Biochemist: This site mixes exposed hydrophobic side chains with acidic and basic ones, so a binder must cover greasy patches without stranding charges. The target is a bacterial DUF3783 domain-containing protein, and the binder is a 74-residue minibinder.

Target: MSEKILLFEVSSAVSSKVQRIASQMRIKTKVADKAEYGKTIGMIAETDDAVSSAGTAFSPDKSLMVMCGLTEKHMDRLLFALRRDNVDIGYKAILTKTNASWSVSRMYAHMELEHKLTH

Starting binder: MTEREIIDRLLALLRATAEFFGLEEEFERYEAAIRGRPRDAERLVIEAMSALGVQSAELHQQYYRLFRALRRAR

Here is the predicted structure of the unmutated complex.
């Protein structure tokens, strides 16, 4: 399984920083756009380029990163580098069998709840 | 850290998630299974994480650190 990072609602400055860090570990980065928010997280992870889906009105106010298939070592290095370089990402998640079937909006709702558990 | 102490910390992480999401009965079943089969603790904790809905990278990182410690304690 190839390693991939999905980014949602990030600026070009943030996505560039993530891409630079990820490329050092040969991890691919995909910036999803709102045209894809009708898909599940798993469907978005399956392609490298944005592909239009049915429209959605969902517009989150925080950025989201989803780490897909990263090794424990690569995840640790990525999270350390993001902190070291002050890269601001609101929610960070791992692609799981559970959330792969979730819509983007459901993922954001869950991350908001889980964030309260850890903060 | 001893193996028992590591397992206690893993269970504390699982309990916090379960209490937050109202899944205390499910947690208690996993706790009993894990304490009854400590050699299988890593596998059983992974199953519990999935059942309790752990999605965040930061929570996963806490579990991964404890799994590495558990492997070293053996």
């Amino acid at each position: 399984m190839s390693e991939k990072i999905l980014l949602f609602e990030v600026s070009s400055a943030v996505s560039s920083k993530v891409q630079r860090i990820a490329s050092q570990m040969r991890i691919k980065t995909k910036v999803a756009d709102k045209a894809e928010y009708g898909k599940t997280i798993g469907m978005i992870a399956e392609t490298d380029d944005a592909v239009s889906s049915a429209g959605t009105a969902f517009s989150p106010d925080k950025s989201l990163m989803v780490m897909c298939g990263l090794t424990e070592k690569h995840m640790d290095r990525l999270l350390f580098a993001l902190r070291r370089d002050n890269v601001d990402i609101g929610y960070k998640a791992i692609l799981t069998k559970t959330n792969a079937s979730w819509s983007v909006s459901r993922m954001y709702a869950h991350m908001e709840l889980e964030h309260k558990l850890t903060h | 850290m001893t193996e028992r102490e590591i397992i206690d910390r893993l269970l504390a992480l699982l309990r916090a998630t379960a209490e937050f999401f109202g899944l205390e009965e499910e947690f208690e079943r996993y706790e009993a299974a894990i304490r009854g089969r400590p050699r299988d603790a890593e596998r059983l904790v992974i199953e519990a994480m999935s059942a309790l809905g752990v999605q965040s990278a930061e929570l996963h990182q806490q579990y991964y650190r404890l799994f590495r410690a558990l492997r070293r304690a053996r």

How do they meet?

Structural biologist: All structures and binding effects here are computed, not measured. The binder's first helix lies against target Leu113 and Leu117. A binder loop carrying Gln55 reaches target Asn99, Trp102 and His110, while the fourth helix pairs its arginines with target Glu72 and Asp76.

Biochemist: What does A51E/S56N do?

Structural biologist: It is predicted to be harmful. Binder position 51, in the third helix, has no stable contact either way. In the loop, Asn56 gains target Met111 but loses serine's side-chain hydrogen bond to target Glu114, and binder Gln55 shifts its contacts. Neither mutation can be blamed individually.

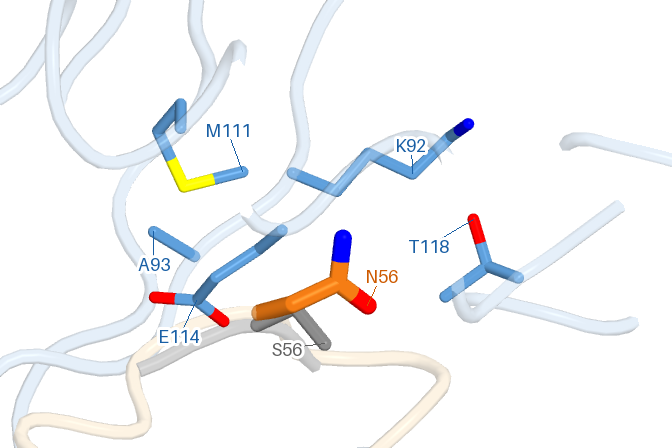
S56N near target Met111 and Glu114, with the old side chain gray, the new one orange and target residues blue. Throughout, dashed lines are the polar contacts of just the one model drawn; the text follows the consensus of the predictions, so the two can differ.

Biochemist: And A16P/V54F?

Structural biologist: That variant is a much poorer predicted binder. Both positions only graze the target, before and after, although binder Ser56 loses a hydrogen bond to target Glu114. The contacts explain little; proline may disturb the first helix, or phenylalanine may crowd the loop.

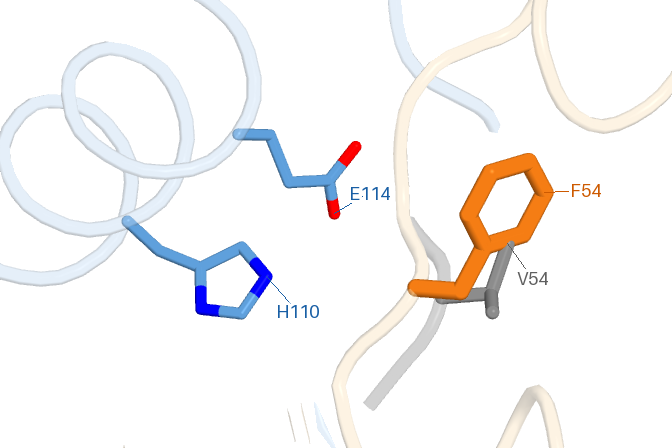
V54F beside target His110 and Glu114.

Biochemist: What about H60S/Y64P, in the fourth helix?

Structural biologist: It comes out far behind in the prediction, with no reliable placement on the target. Binder His60 originally touches target Ile94, and Tyr64 covers target Glu72, Met75 and Ile94. Removing both rings probably sacrifices that coverage, and proline may bend the helix.

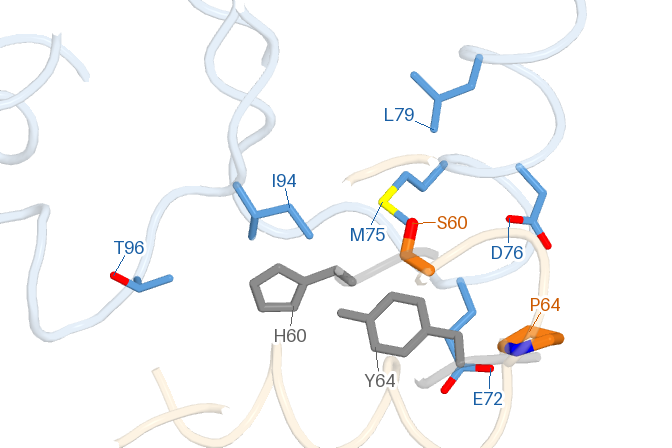
Y64P and H60S laid onto the earlier design's pose, near target Glu72, Met75 and Ile94.

Biochemist: How does F21Y/R68Y fare?

Structural biologist: It is predicted to bind much more weakly. In the first helix, Tyr21 gives up phenylalanine's contacts with target His110 and Leu113 and hydrogen-bonds to target Glu114. In the fourth, Tyr68 cannot replace arginine's salt bridges to target Glu72 and Asp76. Either loss could matter.

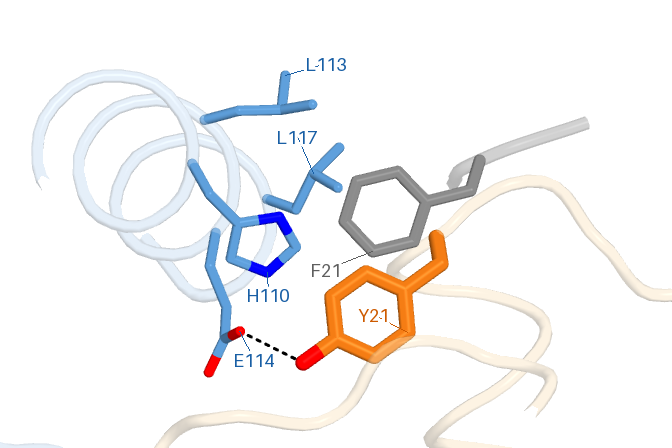
F21Y among target His110, Leu113 and Glu114.

Biochemist: What happens with Q55H/H60R?

Structural biologist: This pair is predicted to be helpful and becomes the running best. Binder His55 keeps glutamine's hydrogen bonds, including those to target Thr96 and Asn99, while its ring adds packing against target Thr96 and Thr98. Binder Arg60 still touches target Ile94, and Ala57 gains target Leu79. A snugger loop is plausible, but the mutations are not tested separately.

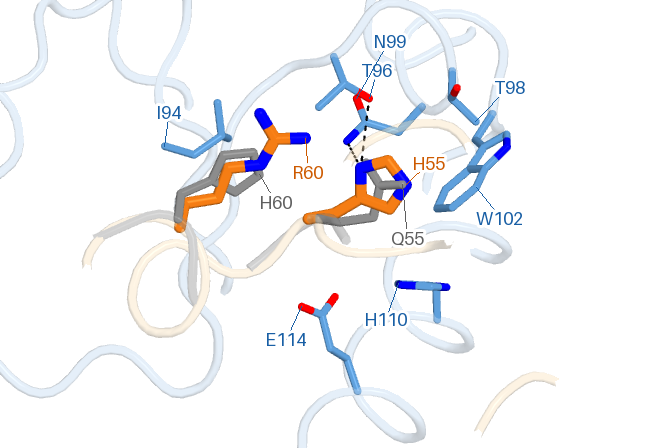
Q55H and H60R with target Ile94, Thr96, Asn99 and Trp102.

Biochemist: From there, F21L/S56Y?

Structural biologist: The variant is a far poorer predicted binder, and its docking is uncertain. Leucine may not fill binder Phe21's place against target His110 and Leu113, and tyrosine may be too bulky where binder Ser56 meets target Glu114.

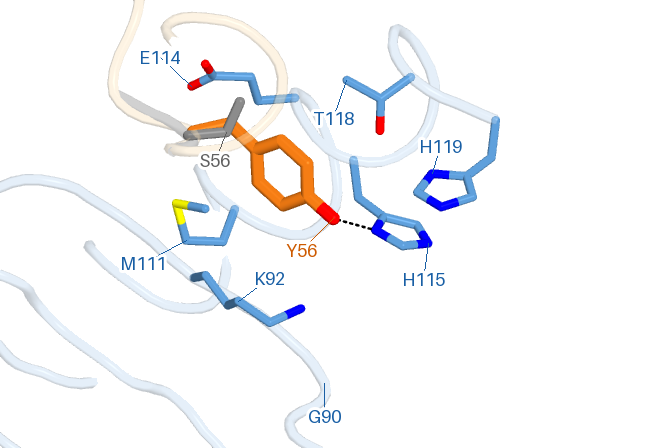
S56Y near target Met111, Glu114 and His115.

Biochemist: And T17H/H55Y?

Structural biologist: It is predicted to be harmless but no better, so the running best stays. Binder His17, in the first helix, keeps threonine's contact with target Leu117 and adds a hydrogen bond to target Glu114. Binder Tyr55 still lies against target Trp102 and His110 but loses the hydrogen bonds to Thr96 and Asn99. Gains and losses may cancel.

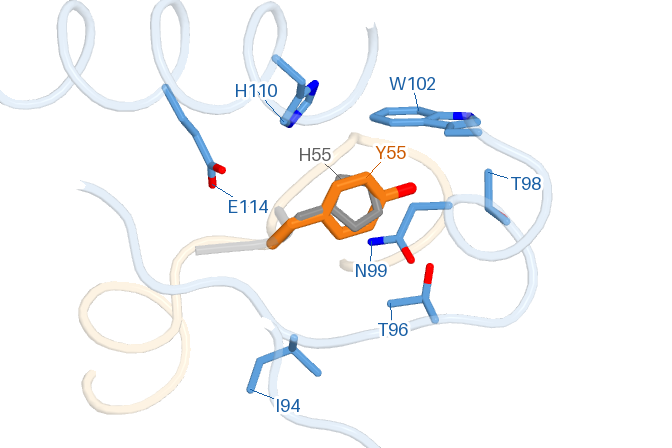
H55Y beside target Asn99, Trp102 and His110.

Biochemist: What about H55F/L59F?

Structural biologist: It comes out about level in the prediction. Binder Phe55 retains histidine's packing and backbone hydrogen bonds without the side-chain ones, suggesting that filling this pocket matters more than polarity. In the fourth helix, Phe59 trades leucine's contact with target Glu114 for Leu117 and keeps Thr118.

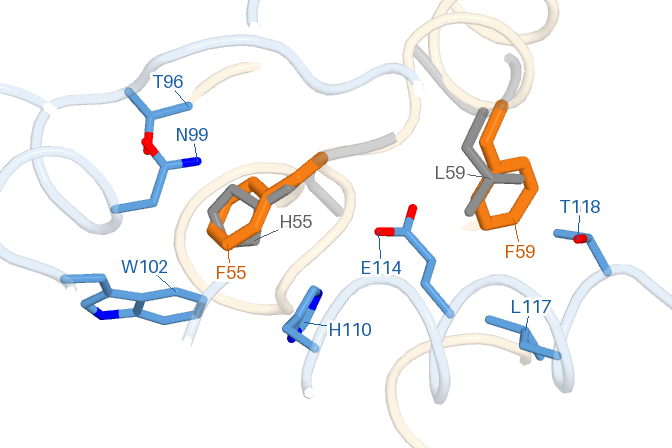
H55F and L59F with target Trp102, His110, Leu117 and Thr118.

Biochemist: How does F21D/A57G do?

Structural biologist: It is predicted to be very harmful. Binder Asp21 loses target His110 and Leu113, as might be expected of a short acid replacing a hydrophobic ring. Gly57, at the start of the fourth helix, keeps the backbone hydrogen bond to target Lys92 but loses alanine's packing against Leu79 and Lys92.

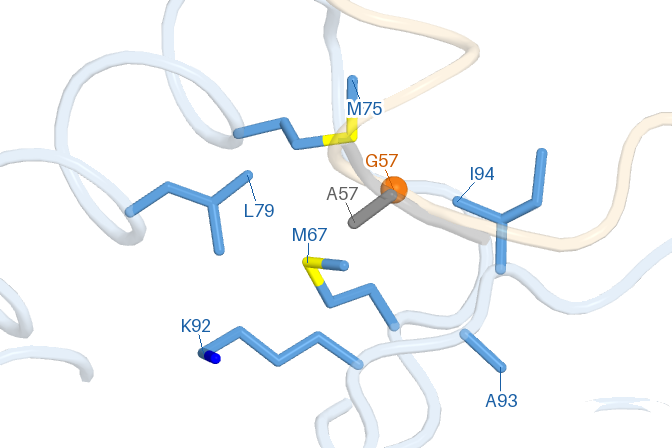
A57G near target Leu79, Lys92 and Ile94.

Biochemist: What does A16K/L59R do?

Structural biologist: It is predicted to bind more tightly and becomes the running best. Binder Arg59 preserves leucine's contacts with target Glu114 and Thr118 and adds a salt bridge to Glu114. Binder Lys16 rests against target Leu117, which alanine only brushes. Both offer a long aliphatic stem with a charged tip, apparently outweighing binder Thr17's lost Leu117 contact and Ser56's lost side-chain hydrogen bond.

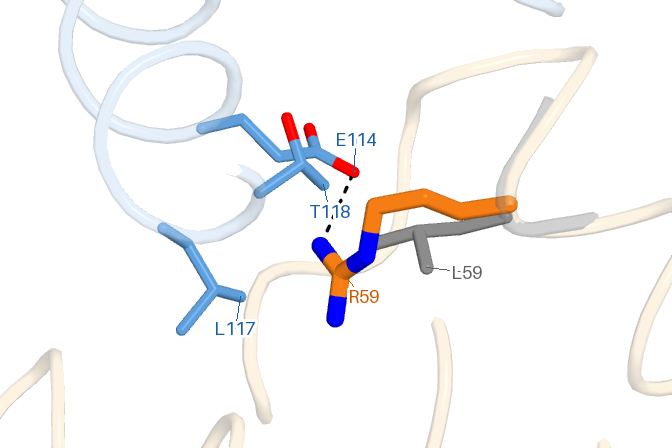
L59R with target Glu114, Leu117 and Thr118.

Biochemist: And E28R/R39E?

Structural biologist: The charge swap is predicted to be neutral. Binder positions 28, in the second helix, and 39, in a loop, make no lasting target contact with either charge.

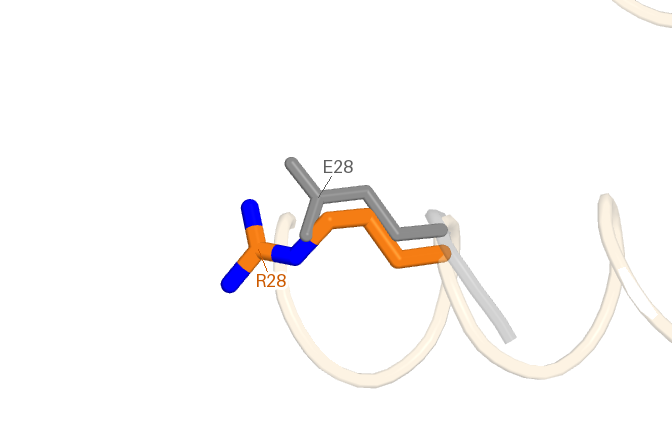
E28R, with no target residue close enough to draw.

Biochemist: What about S56N/F67L?

Structural biologist: Predicted binding is about unchanged. Binder Asn56 again adds target Met111 and keeps the backbone hydrogen bond to target Glu114. Binder position 67, in the fourth helix, stays off the interface. Serine's side-chain bond is already absent in the running best, which may explain why asparagine is tolerated here.

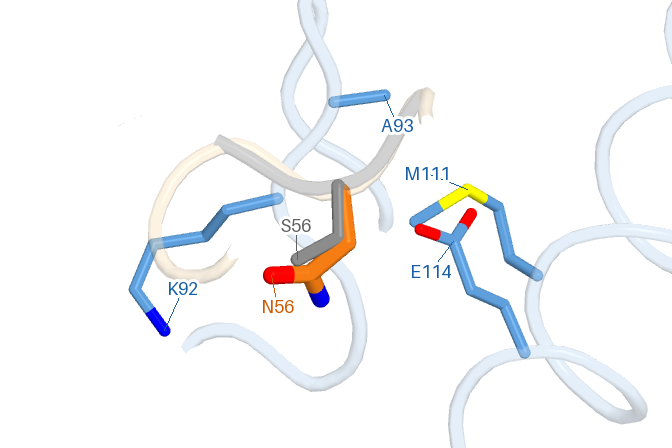
S56N beside target Met111 and Glu114.

Biochemist: How about K16V/S56L?

Structural biologist: This too is predicted to be harmless, without a gain. Binder Val16 largely withdraws from target Leu117, but binder Thr17 regains it. Binder Leu56 keeps the backbone bond to target Glu114 and adds Met111 and His115, so a medium-sized hydrophobic residue seems to fit.

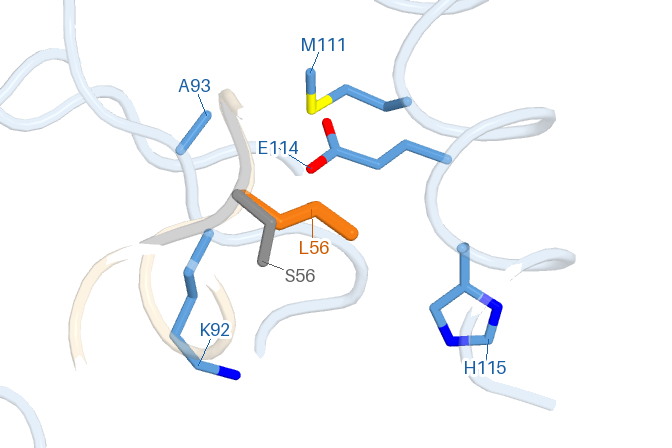
S56L among target Met111, Glu114 and His115.

Biochemist: What happens with F20G/R60M?

Structural biologist: It comes out behind in the prediction. Binder Phe20 covers target Leu113, Lys116 and Leu117, whereas glycine only skims Leu117 and may loosen the first helix. Binder Met60 keeps target Ile94 and adds Met75, so the missing ring is the likelier cause.

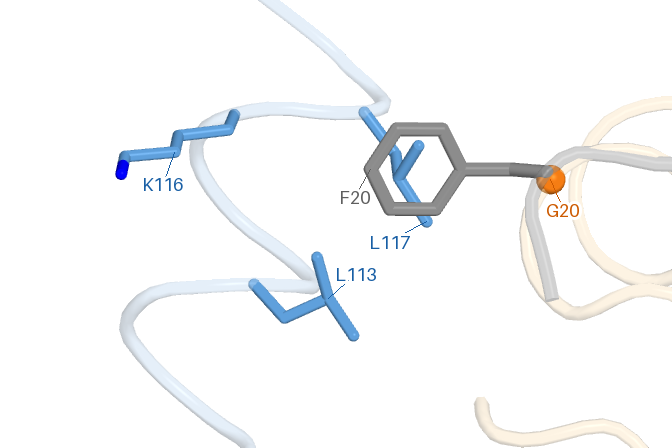
F20G opposite target Leu113, Lys116 and Leu117.

Biochemist: And K16Q/F20Y?

Structural biologist: It is an equally good predicted binder, roughly. Binder Gln16 touches target Leu117 as lysine does, suggesting that the charge is dispensable. Binder Tyr20 loses target Lys116 but still covers Leu113 and Leu117, and hydrogen-bonds to the Leu113 backbone.

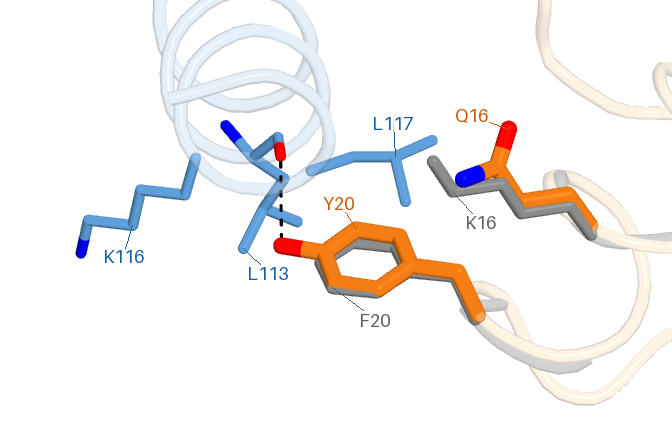
F20Y and K16Q with target Leu113, Lys116 and Leu117.

Biochemist: What does V54F/R59S do?

Structural biologist: It is predicted to bind far more weakly. Binder Ser59 hydrogen-bonds to target Glu114 but forfeits arginine's salt bridge and its packing against Glu114 and Thr118. Binder Phe54 now presses against target Glu114 and Leu117, while binder Lys16 loses Leu117. The earlier Phe54 variant also falls far behind, so the ring may share the blame.

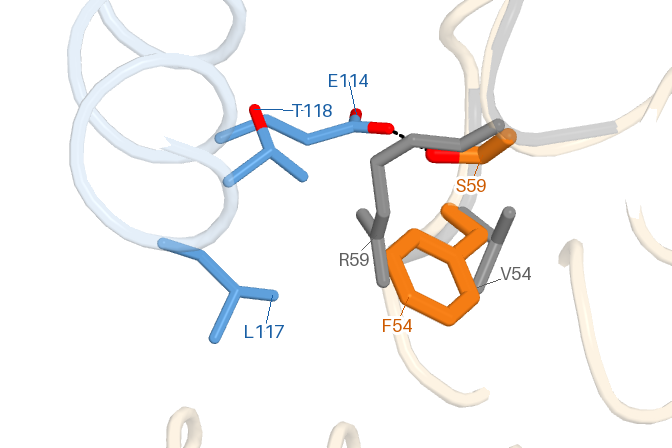
R59S and V54F near target Glu114, Leu117 and Thr118.

Biochemist: Which design is best overall?

Structural biologist: The one carrying A16K/Q55H/L59R/H60R. It is a far better predicted binder than the start, with a confidently modelled interface.

Final binder: MTEREIIDRLLALLRKTAEFFGLEEEFERYEAAIRGRPRDAERLVIEAMSALGVHSAERRQQYYRLFRALRRAR

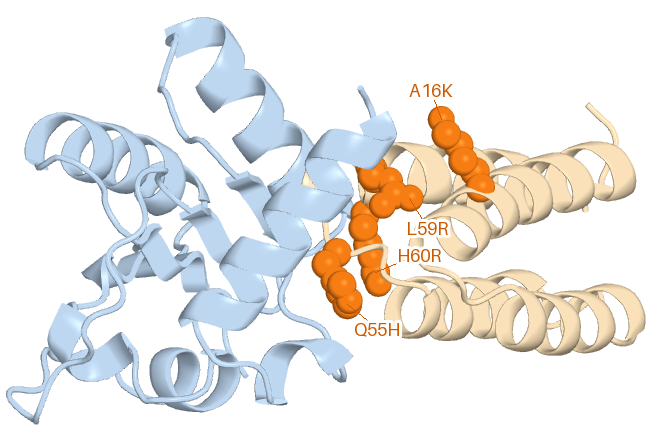
The final complex, with the target pale blue, the binder pale orange and side chains that differ from the start as orange spheres.

Biochemist: So what does this target want from a binder?

Structural biologist: The predictions favor hydrophobic cover flanked by complementary charges, though paired mutations make individual assignments tentative. On the binder's first helix, that means phenylalanine or tyrosine at 20 and phenylalanine at 21, over target His110, Leu113 and Leu117. In the loop, they favor a ring at 55 against target Trp102 and His110, with backbone hydrogen bonds to target Ile94 and Glu114. Position 56 accepts small or medium side chains.

On the binder's fourth helix, they favor Ala57 against target Lys92, Arg59 beside target Glu114, Arg60 against target Ile94 and Tyr64 over target Met75. Binder Glu58 pairs with target Lys92, and binder Arg68 and Arg71 meet the acidic patch around target Glu72.

The predictions argue against prolines within these helices, stripping away interface side chains, replacing binder Phe21, and placing large rings at binder positions 54 or 56.